Client: The target is an archaeal CBS domain-containing protein, or possibly one domain of it, and the binder is a 79-residue minibinder.

Target sequence: MKVKDLMTRNVVSIKPDESLGDVVVKFMENKISGAPVLDDEKVVGIISKADILNMNYLKKVSERVVSDVMSRHVVTVDPESSIERAARLMVNRNINRLPVVEEKKLIGIVARGDLVKALAGEKNTY

Starting binder: MTEEQRMVTEELVKAIAEDVGLLELMKSVDDRIKVLLAAKLAKIAVKDYKKTMKKYGVDSPELQKLLAQLKERIKELEQ

Predicted structure:
């Protein structure tokens, strides 16, 4: 099974200059816990509920935007990669989400929970 | 309790606790319309969490405490 066979294609994305309050609403509205950050269609970061909760929000919440909080070292995966390789990458880098990028464009996202479920199903094929 | 029930319980505990924290953060947001929208969406999330608990037959004192906290945060935002 390839990453492209499992990925979510209609990816909710965030802009670097969005307020954190807008992101909380967007996360709740779309029932997601993290999203890629795009600037001019390029993946420039990833932001999660955990990133927001780990910041010092009492001091500067109203003055902070996504780019102040997001993770800038974004690990991505090719759509033709195996789901086993994607799972190893998540474990080795201690990350829960991989934006799927083809030809420098974001085309999908895979979450750790989805990979775990798919790998459990594939063990039953033999 | 089955292994599936244990996993669902752990996932629910994490998700509800995160939502409690995010609603606490929303108290610092200046946009009143946005704050009320977050509260409305959180009410929907409470319903969805309860539906998941019923579906998998899971309940615990920790889940009930977290749901109560989430409901309390919703009320605080609506004030």
């Amino acid at each position: 099974m390839k990453v492209k066979d499992l990925m979510t294609r209609n990816v909710v994305s965030i802009k670097p200059d969005e307020s954190l309050g807008d992101v909380v609403v967007k996360f709740m509205e779309n029932k997601i816990s993290g999203a890629p950050v795009l600037d001019d269609e390029k993946v420039v970061g990833i932001i999660s509920k955990a990133d927001i909760l780990n910041m010092n929000y009492l001091k500067k919440v109203s003055e902070r935007v996504v780019s102040d909080v997001m993770s800038r070292h974004v690990v991505t995966v090719d759509p033709e990669s195996s789901i086993e390789r994607a799972a190893r990458l998540m474990v080795n880098r201690n990350i829960n989400r991989l934006p799927v990028v083809e030809e420098k464009k974001l085309i999908g996202i895979v979450a750790r929970g989805d990979l775990v479920k798919a790998l459990a199903g594939e063990k039953n094929t033999y | 309790m089955t292994e599936e029930q244990r996993m669902v319980t752990e996932e629910l505990v994490k998700a509800i606790a995160e939502d409690v924290g995010l609603l606490e953060l929303m108290k610092s947001v200046d946009d009143r319309i946005k704050v009320l929208l977050a509260a409305k969406l959180a009410k929907i999330a409470v319903k969805d969490y309860k539906k998941t608990m019923k579906k998998y037959g899971v309940d615990s004192p920790e889940l009930q405490k977290l749901l109560a906290q989430l409901k309390e945060r919703i009320k605080e935002l609506e004030q």

What is the site like?

Consultant: It is mostly helical. The target offers a nonpolar surface of G21, V24, V25, M28, I52, L53 and V61, with charged D22, E29, K31 and K49 alongside. Two binder helices lie against it. All structures and binding effects here are computed estimates, untested by experiment.

Client: What does the first round, M26→E, do?

Consultant: It is predicted to diminish binding sharply. M26, in the binder's first helix, rests on the target's G21 and V24, and with glutamate no reliable complex emerges. Burying a charge against that surface is probably costly.

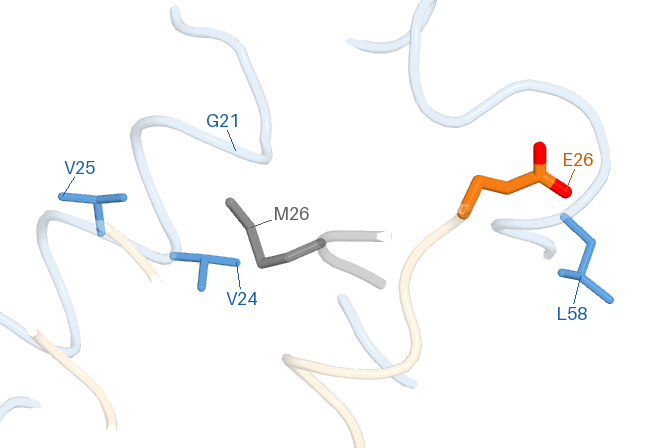
M26→E, overlaid on the earlier pose near target G21, V24 and V25, with the old side chain gray, the new one orange and target residues blue. Dashes in these pictures mark polar contacts in a single prediction; the text goes by what most predictions agree on, which may be fewer bonds.

Client: And A42→V, in the second helix?

Consultant: It scores far below the baseline, still the starting design. A42 has no lasting target contact, yet the variant's placement becomes uncertain. The contacts don't explain this, though branched valine may fit the helix poorly.

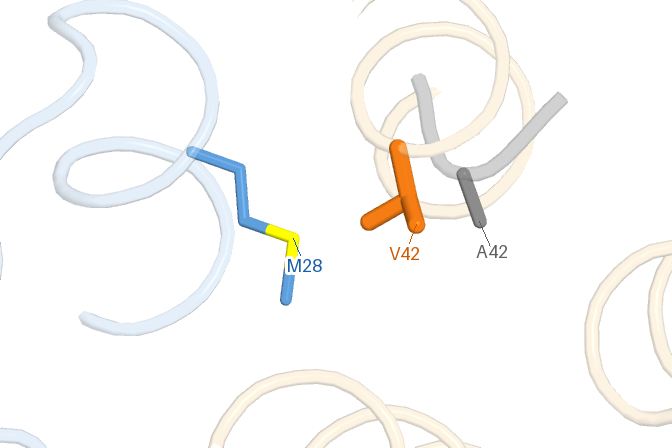
A42→V beside target M28.

Client: What about L22→T + E24→H?

Consultant: Binding is much less likely, by the model, and no convincing arrangement remains. Binder L22 lies against target V24, K49, I52 and L53, while binder E24 makes no consistent contact. A smaller, more polar residue at 22 is the likelier cause, but the substitutions aren't separated.

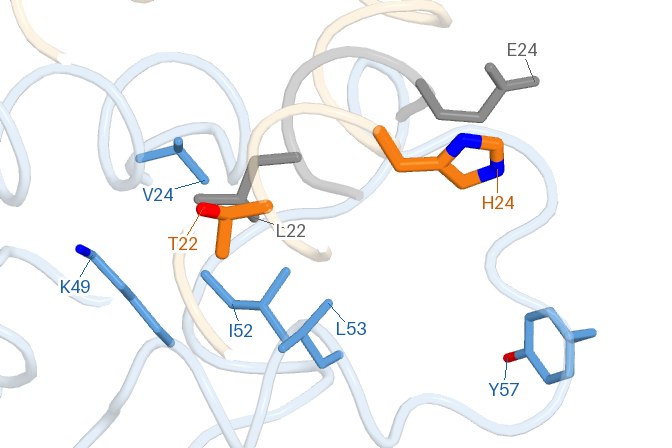
L22→T + E24→H near target V24, K49, I52 and L53.

Client: How does L25→M fare?

Consultant: Predicted binding is far weaker. This first-helix leucine meets target I52, M55 and V61, whereas the methionine variant has no dependable pose. Both are nonpolar, so methionine's longer, more flexible shape may be the difficulty.

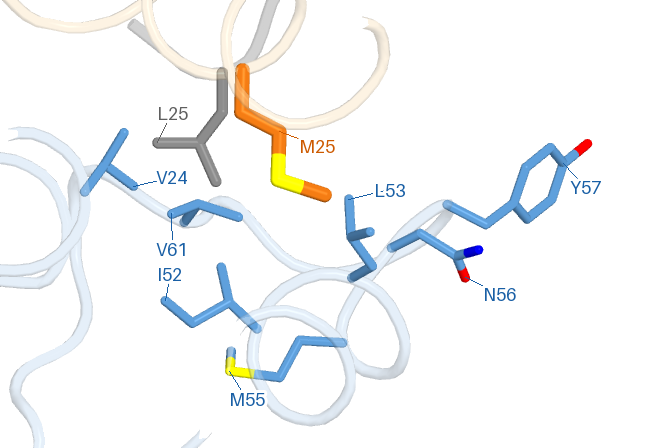
L25→M near target I52, M55 and V61.

Client: And L25→V + M26→E?

Consultant: The pair is predicted to be very harmful. It shortens the side chain facing target I52, M55 and V61 and puts a charge by G21 and V24, leaving the complex poorly defined. M26→E does that alone, so valine's effect is unknown.

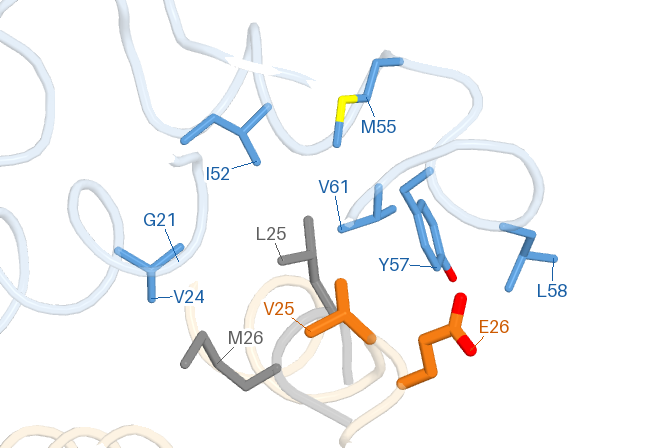
L25→V + M26→E, overlaid on the earlier pose near target G21, V24, I52 and V61.

Client: What happens with L37→M?

Consultant: It is predicted to boost binding greatly, and becomes the baseline. This second-helix position touches target V25 both before and after. Flexible methionine may settle against the valine more comfortably, though the unchanged partner doesn't explain so large a gain.

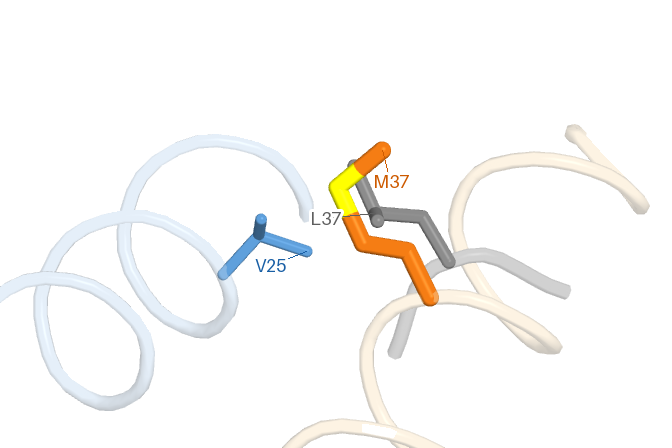
L37→M beside target V25.

Client: On that background, what does L22→I do?

Consultant: It scores below the baseline. Isoleucine keeps leucine's partners, target V24, K49, I52 and L53, while binder V29 replaces S28 against target V61. Branching nearer the backbone may shift the fit.

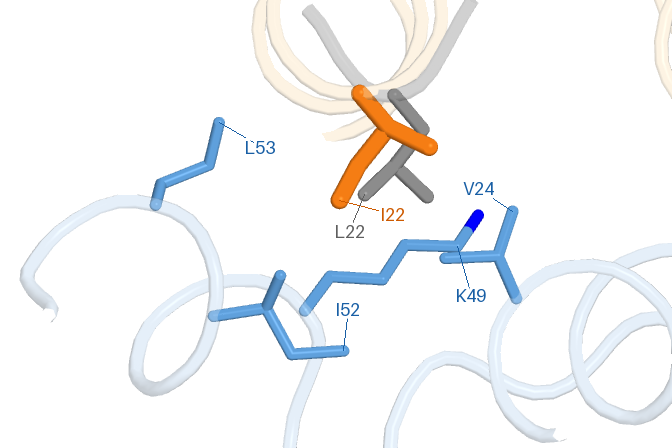
L22→I among target V24, K49, I52 and L53.

Client: And E11→D + M26→I?

Consultant: That variant is much less likely to bind, by the model. Binder position 11, in the first helix, stays clear of the target. I26 keeps target V24 but loses G21, and binder S28 leaves target V61. Isoleucine's shorter reach may be responsible, though it isn't tested alone.

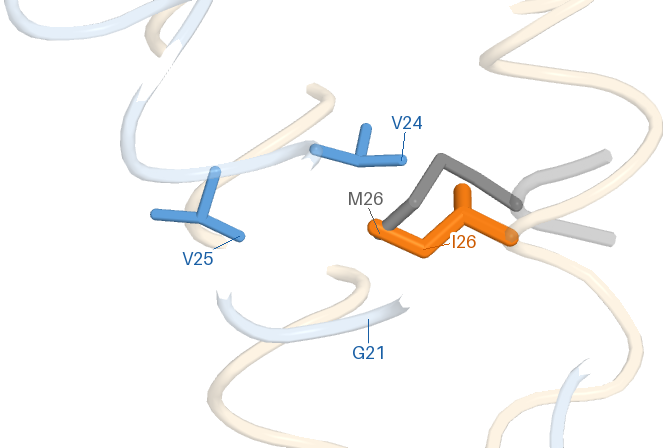
M26→I near target G21, V24 and V25.

Client: What about L25→I?

Consultant: It is predicted to be harmless, with no real gain, so leucine stays. In this baseline leucine touches target V61, and isoleucine adds I52 and L53. Binder V29 also replaces K34 against target G21. A compact, branched nonpolar residue seems to suffice.

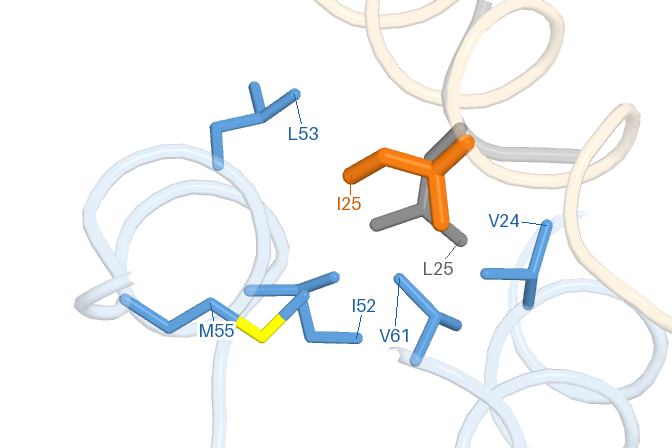
L25→I near target I52, L53 and V61.

Client: How does M26→F + K50→E come out?

Consultant: Predicted binding is much weaker, with no trustworthy pose. A rigid ring may crowd target G21 and V24, where methionine fits. Binder K50, in the second helix, has no regular target contact, but its charge reversal could contribute.

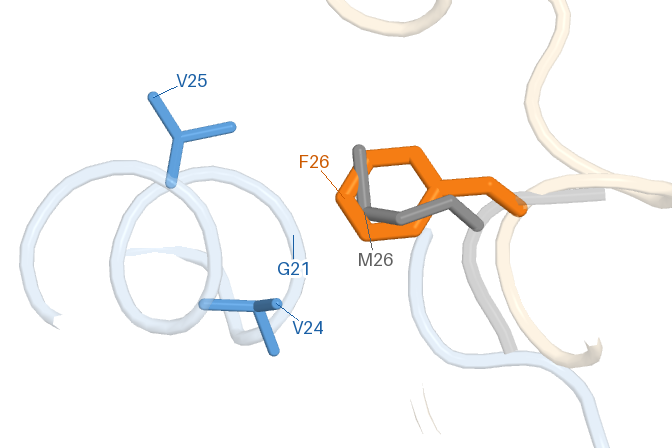
M26→F near target G21, V24 and V25.

Client: And E11→D + L41→F?

Consultant: The pair is predicted to be helpful, and both substitutions join M37 in the baseline. L41, in the second helix, covers target M28 and E29, and phenylalanine also reaches V25. Binder D19 and L22 pick up target M28, while S28 loses target V61. Position 11 stays out of contact, so the broader ring is the plausible source, though it isn't isolated.

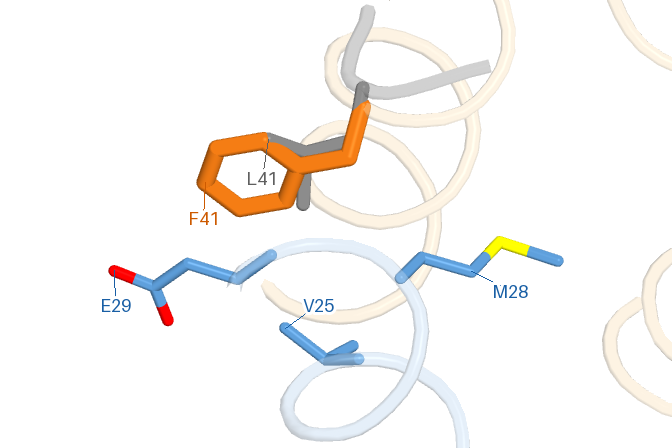
L41→F against target V25, M28 and E29.

Client: What does E18→Q do?

Consultant: It scores level with the baseline and isn't kept. Either side chain lies along target K49 and L53 from the first helix, suggesting that the negative charge matters little.

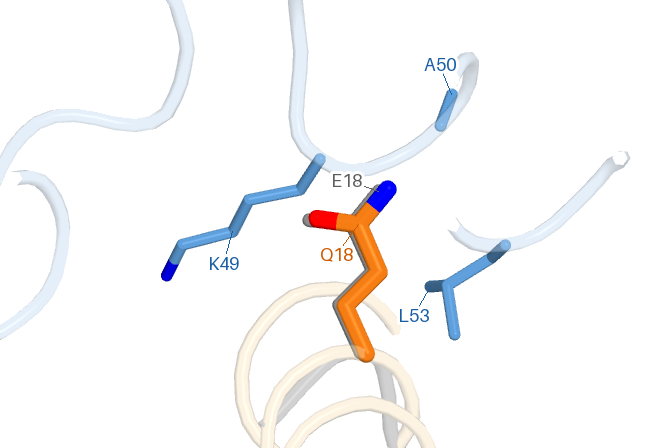
E18→Q near target K49, A50 and L53.

Client: And M7→L + E18→Q?

Consultant: Predicted binding is essentially unchanged, so the baseline stands. Q18 again meets target K49 and L53, and neither residue at binder position 7, early in the first helix, engages the target.

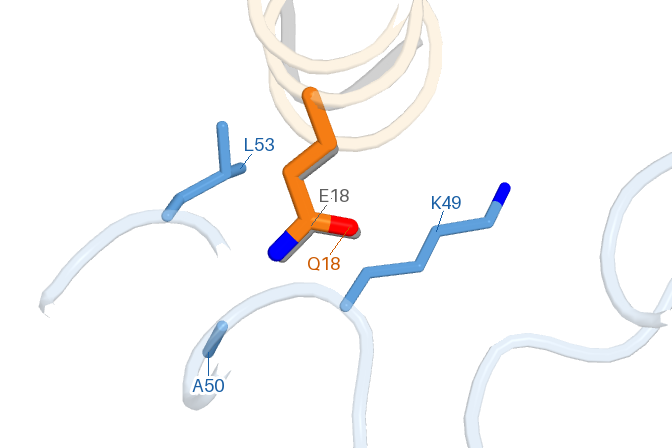
E18→Q beside target K49, A50 and L53.

Client: What about I33→K?

Consultant: It is predicted to be harmless, but isn't adopted. This second-helix position has no stable target contact either way, which probably lets it accept a charge.

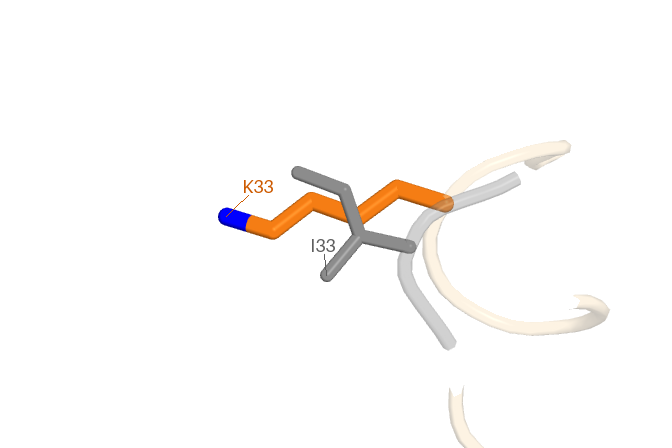
I33→K, with no target residue close enough to draw.

Client: How about D11→I + K14→Y?

Consultant: That scores far below the baseline. In the first helix, K14 grazes target N96, tyrosine instead grazes A50, and position 11 remains out of contact. Such faint contacts don't account for the drop, and neither substitution can be singled out.

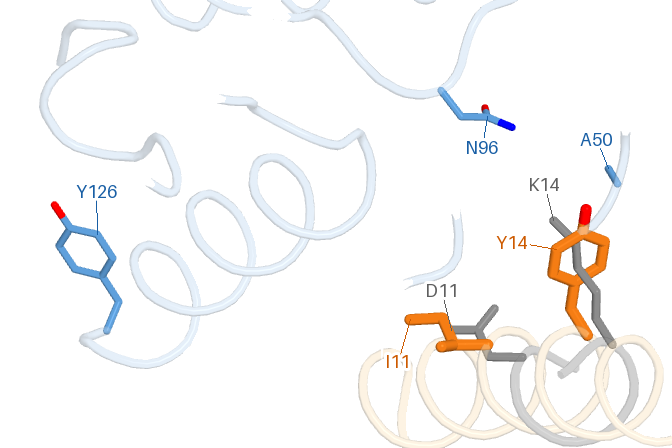
D11→I + K14→Y near target A50, N96 and Y126.

Client: And E18→D + K34→A?

Consultant: Binding is about as likely as before, by the model, and neither is kept. D18 retains target L53 but loses K49. In the second helix, alanine gives up K34's hydrogen bond to target S19, packing on G21 and salt bridge to D22, and only brushes D22 and V25. Binder D31 also ends up near the like-charged target D22. Those polar links appear dispensable, at least in this combination.

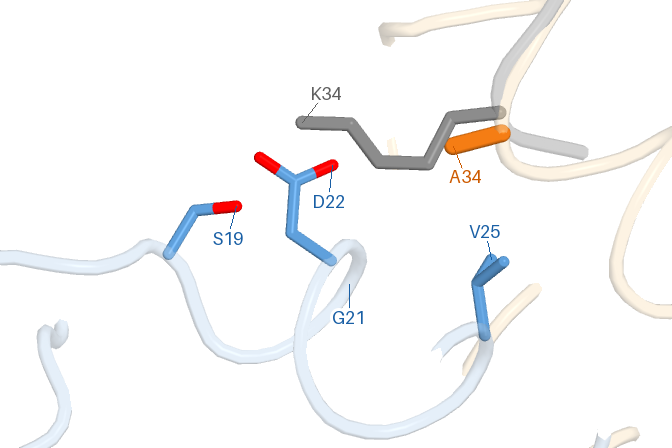
K34→A near target S19, G21, D22 and V25.

Client: What does D11→N + A38→Q give?

Consultant: It is predicted to diminish binding greatly. A38, in the second helix, just brushes target V25 and M28. Glutamine presses on V24, V25 and M28 and hydrogen-bonds to V25's backbone, while binder K34 loses its bond to target S19. Position 11 still makes no contact. A larger polar residue may intrude on this nonpolar patch, though N11 could share the blame.

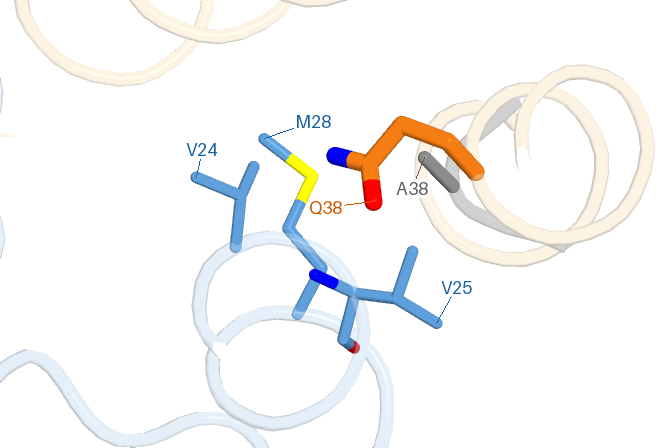
A38→Q against target V24, V25 and M28.

Client: And L22→Q + S28→T?

Consultant: Predicted binding is far weaker. Q22 keeps target V24, M28, K49 and L53 and hydrogen-bonds to K49's backbone, but loses I52. Binder S28 skims target V61 and S62, whereas threonine sits against K60. The new bond may not repay burying an amide, but the two effects can't be separated.

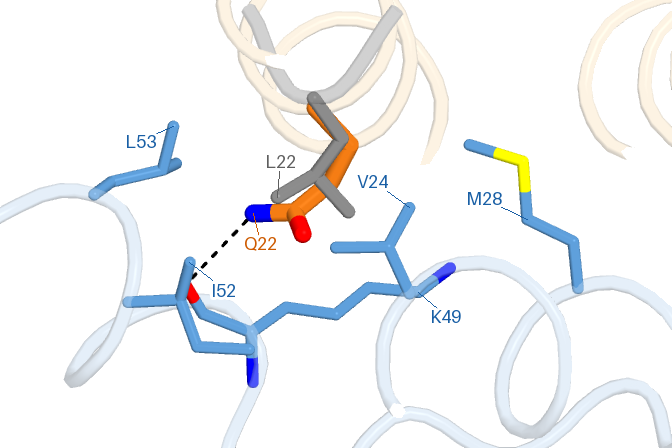
L22→Q among target V24, M28, K49, I52 and L53.

Client: What about L22→Q + M26→G?

Consultant: This is predicted to be very harmful, and the model finds no credible complex. Nonpolar cover is removed from target G21, V24, M28, I52 and L53, and glycine may also loosen the first helix. Either substitution could matter.

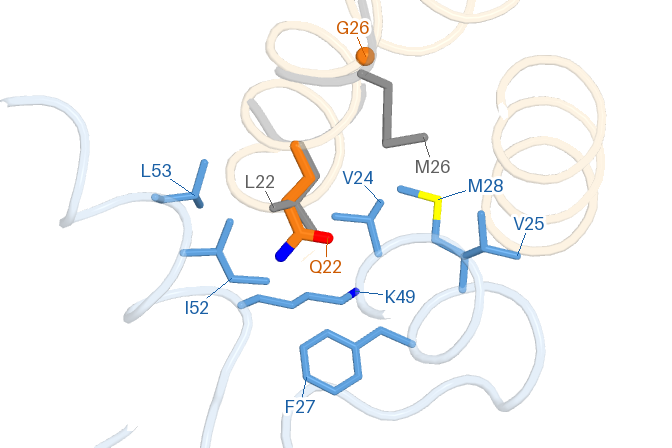
L22→Q + M26→G, overlaid on the earlier pose near target V24, M28, I52 and L53.

Client: Which design is best overall?

Consultant: The one with E11→D + L37→M + L41→F. It scores far above the start, and its interface is predicted with confidence.

Final binder: MTEEQRMVTEDLVKAIAEDVGLLELMKSVDDRIKVLMAAKFAKIAVKDYKKTMKKYGVDSPELQKLLAQLKERIKELEQ

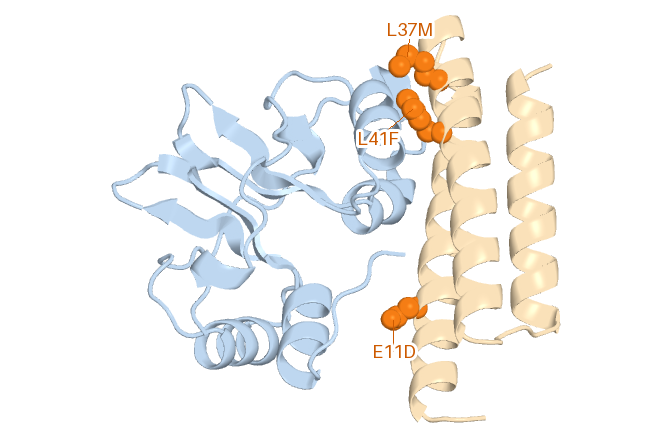
The final complex, with the target pale blue, the binder pale orange and side chains that differ from the start as orange spheres.

Client: So what does this target want from a binder?

Consultant: The predictions favor closely fitted nonpolar side chains. On the binder's first helix, that means leucine at 22 against target V24, M28, K49, I52 and L53, leucine or isoleucine at 25 by I52, L53 and V61, and methionine at 26 over G21 and V24. On the second, they favor methionine at 37 on target V25 and probably phenylalanine at 41 across V25, M28 and E29, with alanine retained at 38 and 42.

Binder D19 and D48 form salt bridges with target K49 and K31, but no round tests them. Binder positions 7, 18, 33 and 34 look tolerant. The predictions argue against charged or polar residues on the nonpolar patch, even when they add a hydrogen bond, and against assuming that similar nonpolar side chains are interchangeable at 22, 25 or 26.